Researcher: What surface does the binder cover on this target, a type II toxin-antitoxin system RelE/ParE family toxin from Paracoccus?

Modeller: A mostly helical face with a bit of strand at its edge, where hydrophobic side chains lie among acidic ones. All structures and effects here are computed, with each outcome resting on how a structure prediction rates the interface rather than on measurement.

Researcher: The target sequence is MGHILSEPAEEDYLQLYIEGVALFGRRQAEAYLDRLDRVLDLIGDNPLLGAVRGHLPGAPRSHLAGSHVILWDVAPDGTAFILRIRHQREDWQG

The starting nanobody is QVQLVETGGGLVQPGGSLRLSCTASGFTSSSYLLTWYRQAPGKQRELVAVIRRRREVTNYTDSVRGRFTISRDNTKNMVYLQMNSLKPEDTAVYYCNVVGSDSWGQGTQVTVSS

Folding the sequences together gives this model.
């Protein structure tokens, strides 16, 4: 059990770090990543956690991590397959 | 305690190439990311490139995208930065780092000059 990041989620993760360093500096970006990593571990340990997003293709699960939403599927072996890590502000105008 | 040793810097002409190497020892299991930063004279240290420690997934700041390539060797705890199409603006001391580490190496100087 555990979690695996998809290629798009890996790109989201790295982009989050690069943007965080640019906006808030290295120390703040690293603290934010540490929190994100803890949430990813929690999801990997509890893959049925979170809300099912039935309106999205594939009905993925979701959970907040700071200002971001983590989306994932549960693989047949119970692994949390992380689909995306997206910033919440994308929904703020909605 | 993480110890970092950067090598491979030097003086090159614009358009040239260099390959930087970094040995990281004192490794902990808590970090997912390996990075290259650089610091030009009178400027703050800035991020250049990042690679996942356990997978070869990479990303770059816009100023180097398409010209620089970060890579690593899992068996030797080595991180590399291949720098192509170098510009005078790339002149800096280059540092590798492990995300979460407060320790820095001495860096390696890259000078791009006519």

Numbering runs sequentially along each chain, with no antibody scheme, and every swap is in the binder. What does S101→N do in CDR3?

Modeller: The serine has no contacts to rely on, since the starting design cannot be placed with confidence. The mutant is predicted to bind far more tightly and becomes the current lead. N101 hydrogen-bonds to target R26 through the backbone, which leaves the side chain's large effect unexplained.

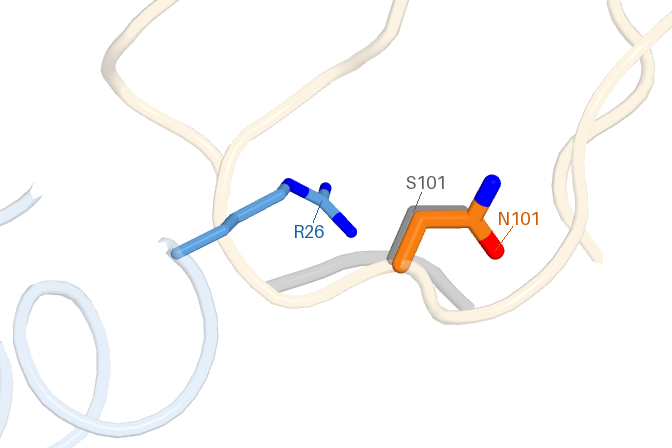
S101→N beside target R26, with the old side chain gray, the new one orange and target residues blue. In every panel, a dashed line is a polar contact in that particular model; a bond that most other predictions lack is treated as absent in the text.

Researcher: What about R52→D + G100→T?

Modeller: In CDR2, R52 lies against target E10, Y13 and L14, forming a salt bridge with E10. In CDR3, G100 makes a backbone hydrogen bond to target E30. Predicted binding is weaker. T100 keeps that bond, but D52 puts a negative charge beside E10, so repulsion probably contributes.

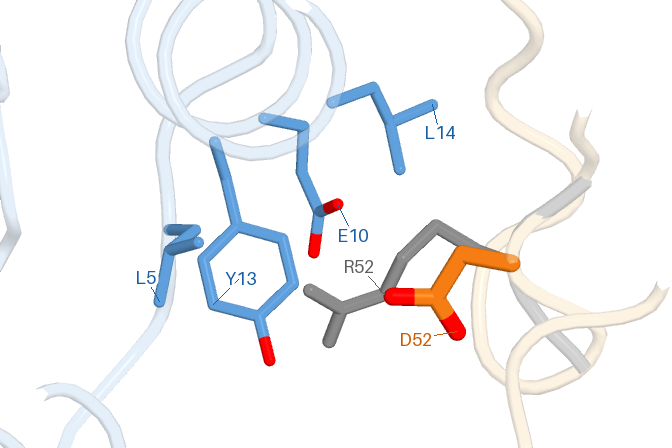
R52→D with target L5, E10, Y13 and L14.

Researcher: And R55→Y + G100→H?

Modeller: R55, in CDR2, salt-bridges to target E10 and hydrogen-bonds to the backbone of L5, while G100 has its bond to E30. Predicted binding is about the same, so the current lead stays. Y55 only rests against E10, whereas H100 adds packing on E30 and a hydrogen bond to target D34. Gains and losses may cancel.

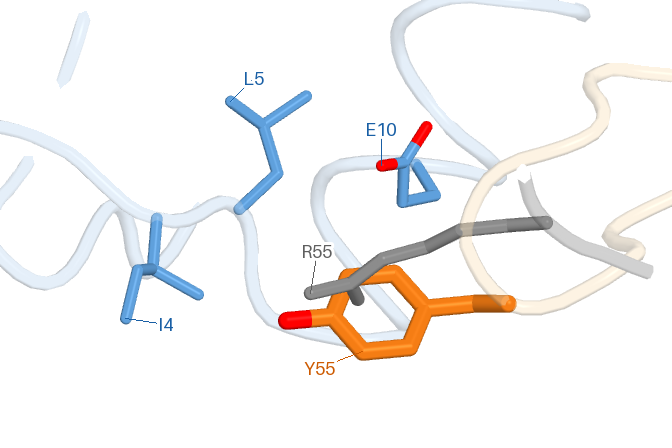
R55→Y with target I4, L5 and E10.

Researcher: How does V98→Y + V99→Y + N101→F fare?

Modeller: V98 and N101 make backbone hydrogen bonds to target R26, and V99 sits against Y17 and E30. The mutant is predicted to bind much more weakly and has no trustworthy placement. So many aromatic rings may crowd CDR3, though no single swap can be blamed.

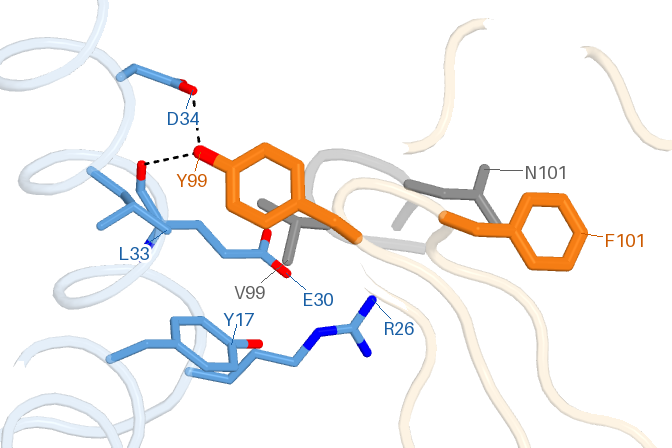
V99→Y + N101→F with target Y17, R26, E30, L33 and D34.

Researcher: What happens with R52→P + N101→A?

Modeller: These replace the arginine paired with target E10 and the asparagine whose backbone meets R26. Predicted binding weakens sharply. A101 keeps the backbone bond, and P52 touches E10 and L14 but loses Y13 and the salt bridge. Proline may distort CDR2, or the asparagine may matter in a way its contacts don't show.

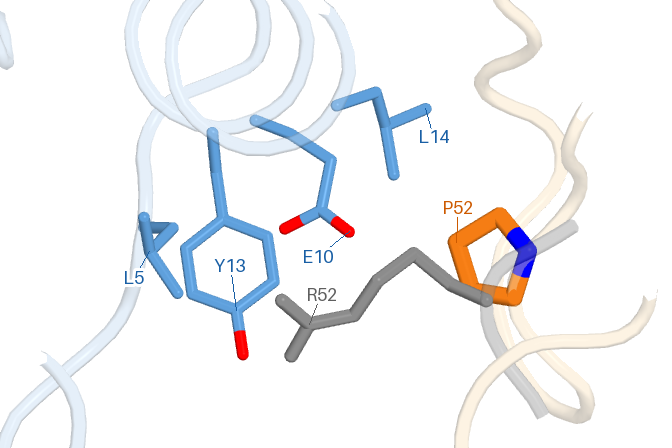
R52→P with target L5, E10, Y13 and L14.

Researcher: Take L33→T + V50→D + R52→N.

Modeller: The binder's L33, in CDR1, touches target Y13, L14, Y17 and L33. V50, in CDR2, touches L14, Y17 and I18, and R52 pairs with E10. This mutant is expected to bind far more weakly, and its position on the target becomes uncertain. Polar and charged groups probably suit that hydrophobic patch poorly, since burying them strips away their water.

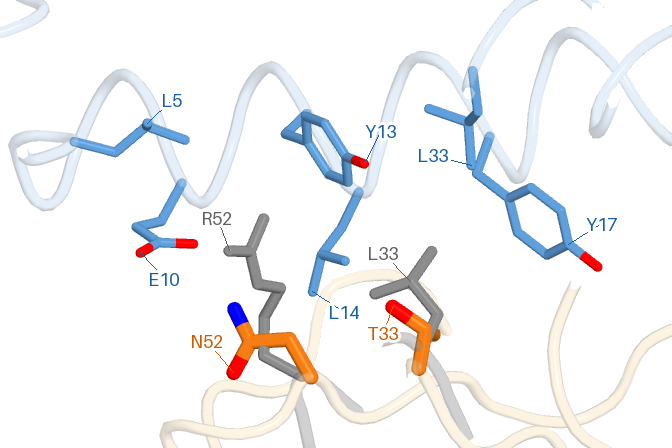
R52→N + L33→T, overlaid on the earlier design's pose, with target L5, E10, Y13, L14, Y17 and L33.

Researcher: And R52→A + R54→T + V57→I, all in CDR2?

Modeller: R52 has its salt bridge to target E10, R54 has no consistent partner, and V57 touches E10 and L14. The mutant is predicted to bind more tightly and is the new current lead. A52 still touches E10, T54 meets E7 and hydrogen-bonds to E10 through side chain and backbone, and I57 lies along E7, E10 and E11. The binder's R53 also gains a backbone bond to E10. The loop seems to trade a salt bridge for a closer fit, with the credit shared among the swaps.

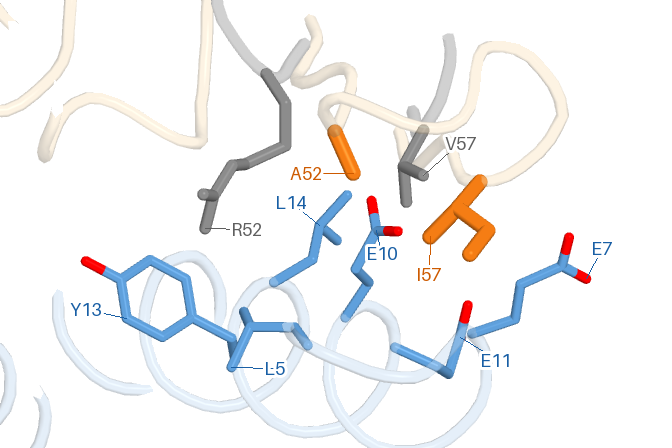
V57→I + R52→A with target L5, E7, E10, E11, Y13 and L14.

Researcher: What comes of S30→A + I57→M + G100→S?

Modeller: S30, in CDR1, has no lasting contact, I57 spans target E7, E10 and E11, and G100 bonds to E30. Much weaker binding is predicted. A30 stays out of contact and S100 adds a hydrogen bond to D34, but M57 reaches only E7. With the R53 bond to E10 and the T54 contact with E7 also gone, a loosened CDR2 is the likely cause.

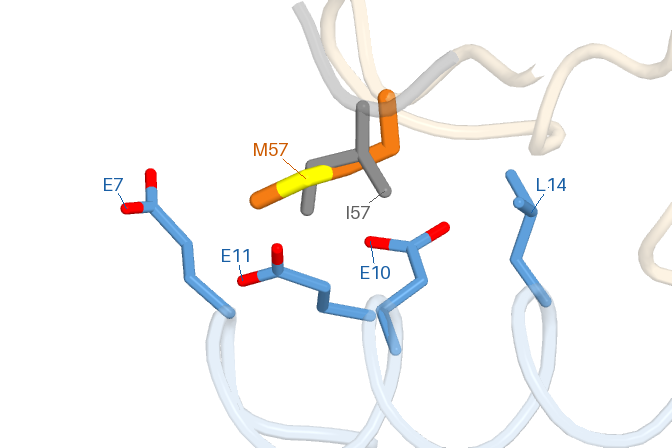
I57→M with target E7, E10, E11 and L14.

Researcher: And A52→H alone?

Modeller: The alanine sits against target E10. With histidine, the nanobody is predicted to bind far more weakly. H52 only grazes E10, and again R53 loses its bond to E10 and T54 its contact with E7. The earlier lead accommodated arginine here, but this arrangement of the loop seems to need a small residue.

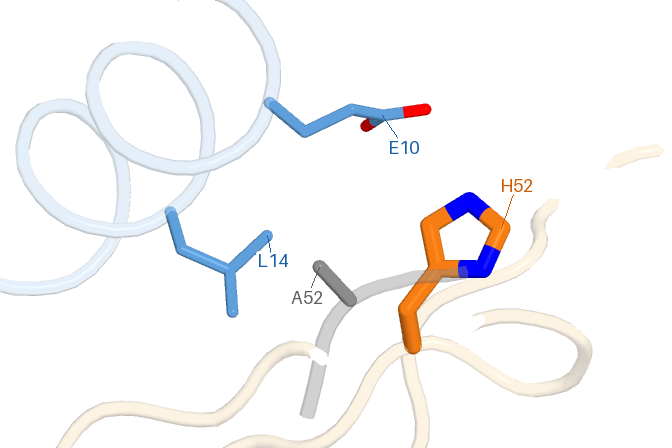
A52→H with target E10 and L14.

Researcher: What does Y32→R + G100→F do?

Modeller: Y32, in CDR1, hydrogen-bonds to target H3 and rests on L5 and Y13, while G100 offers just its backbone bond to E30. The pair is predicted to tighten binding, and both swaps enter the current lead. R32 keeps the tyrosine's contacts and adds a salt bridge to target D37. F100 keeps the backbone bond and spreads over target E30, L33, D34 and D37. Charge pairing and extra buried surface could both help.

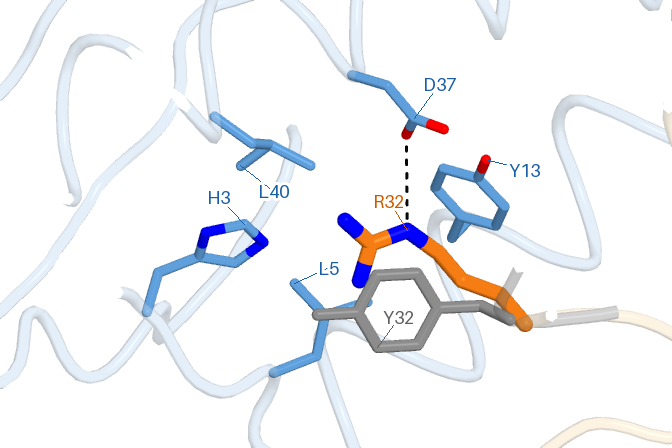
Y32→R with target H3, L5, Y13, D37 and L40.

Researcher: How about T54→Y + F100→K?

Modeller: T54 touches target E7 and hydrogen-bonds to E10, and F100 covers the helix from E30 to D37. The prediction is for far weaker binding. Y54 makes no steady contact, and K100 forms salt bridges with D34 and D37 but leaves target L33. The new charge pairs apparently cannot repay the lost hydrogen bonds and packing.

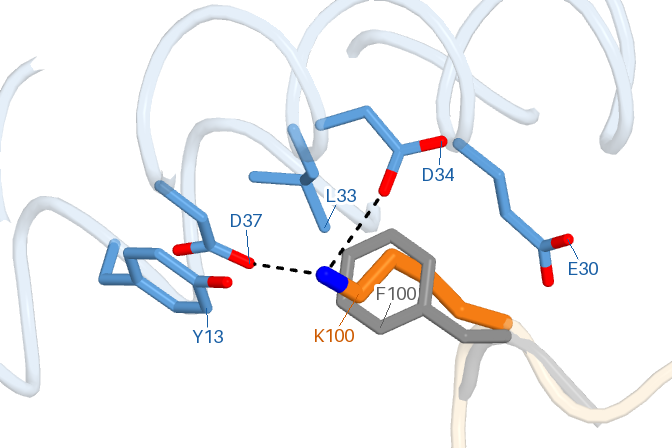
F100→K with target Y13, E30, L33, D34 and D37.

Researcher: And R32→I + F100→N?

Modeller: R32 engages target H3, L5, Y13 and D37, and F100 covers E30, L33, D34 and D37. This mutant is predicted to bind more weakly. I32 keeps the packing on L5 and Y13 but cannot form the hydrogen bond or salt bridge, and N100 reaches only E30. Either loss could be responsible.

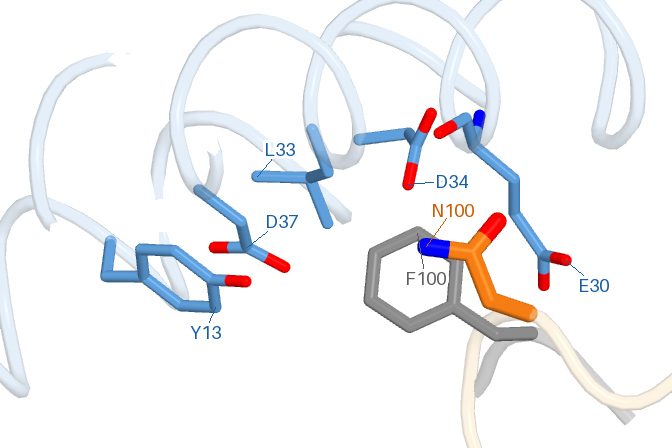
F100→N with target Y13, E30, L33, D34 and D37.

Researcher: What about the binder's L33→I?

Modeller: That leucine now lies against target Y13, L14 and Y17. Binding comes out weaker in the prediction. Isoleucine touches the same residues, but elsewhere the binder's T35 leaves Y17, R53 loses its bond to E10 and T54 leaves E7, although R55 gains polar contacts. Branching nearer the backbone may shift how the nanobody sits.

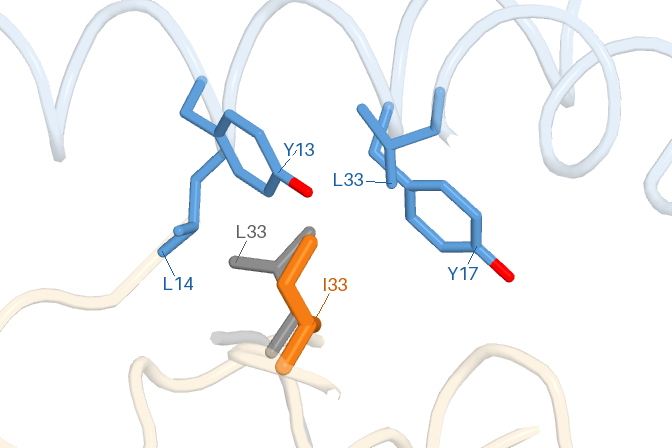
Binder L33→I with target Y13, L14, Y17 and L33.

Researcher: And L33→F + I57→G + F100→L?

Modeller: The binder's L33 touches target Y13, L14 and Y17, I57 runs along E7, E10 and E11, and F100 spans E30 to D37. Predicted binding falls steeply. F33 additionally reaches target L33, but G57 only brushes E10 and L14, and L100 keeps just E30. R32 also loses H3 and L5. Thinner packing at both ends of the site probably contributes, so the phenylalanine cannot be judged alone.

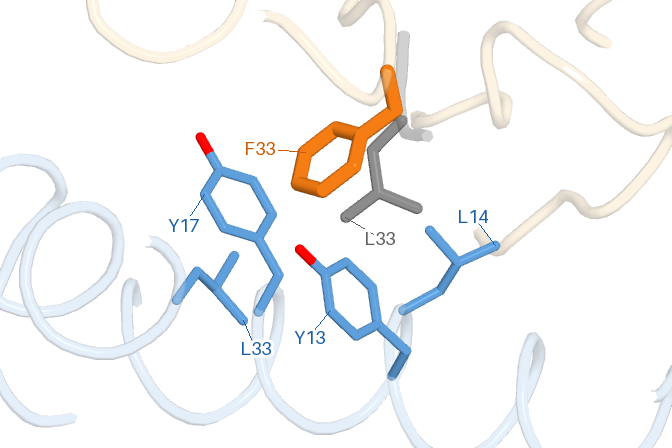
Binder L33→F with target Y13, L14, Y17 and L33.

Researcher: What does V50→M give?

Modeller: V50 rests on target L14 and Y17. The mutant is predicted to bind much more weakly. M50 keeps both and adds I18, yet A52 and R53 lose their contacts with target E10. The longer side chain may prop CDR2 away from the helix.

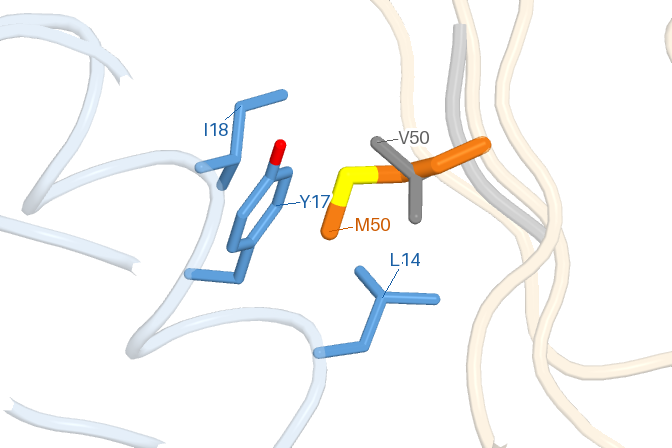
V50→M with target L14, Y17 and I18.

Researcher: And N59→V + F100→I?

Modeller: N59, in CDR2, touches target L14 and I18 and hydrogen-bonds to Q15, while F100 covers E30, L33, D34 and D37. Predicted binding is essentially unchanged, and the current lead stays. V59 gives up Q15 and I100 gives up D37, while the binder's N101 gains backbone bonds to R26 and E30. The remaining packing may suffice, or gains may offset losses.

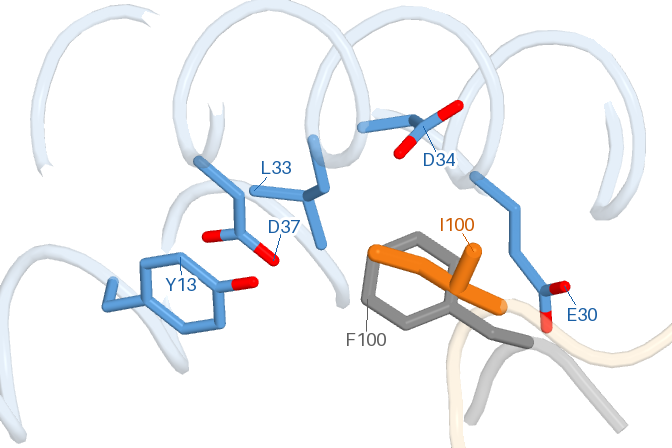
F100→I with target Y13, E30, L33, D34 and D37.

Researcher: Which design is best overall?

Modeller: The one carrying Y32→R + R52→A + R54→T + V57→I + G100→F + S101→N. It has a confidently modelled interface and is predicted to bind far more tightly than the start.

Its sequence is QVQLVETGGGLVQPGGSLRLSCTASGFTSSSRLLTWYRQAPGKQRELVAVIARTREITNYTDSVRGRFTISRDNTKNMVYLQMNSLKPEDTAVYYCNVVFNDSWGQGTQVTVSS

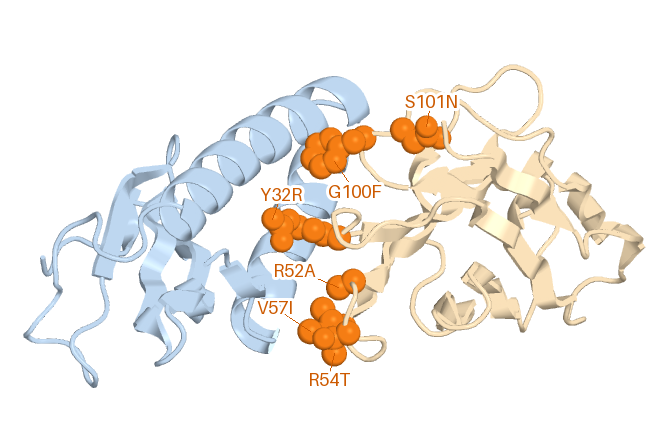
The whole final complex, with the target pale blue, the binder pale orange and side chains that differ from the start as orange spheres.

Researcher: So what does this target want from a binder?

Modeller: The predictions favor closely fitted hydrophobic side chains over target Y13, L14, Y17, I18 and V21. The binder's L33 and V50 supply them, helped by T35 and framework L47, while framework Y37 hydrogen-bonds to Y17 and joins W104 against target R26.

Around target E7, E10 and E11, they favor a snug CDR2, with small A52, hydrogen-bonding T54 and branched I57. Toward target D37, they favor arginine at binder position 32 together with a hydrophobic residue at 100 that reaches target L33, either phenylalanine or, alongside V59, isoleucine. N101 is worth keeping, though its role is unclear.

They disfavor a negative charge beside target E10, polar groups on the hydrophobic patch, a cluster of new aromatics at binder positions 98, 99 and 101, and extra bulk at 50 or in place of A52. Even a conservative swap, or one that adds a contact, tends to weaken predicted binding when it loosens CDR2's hold on target E10.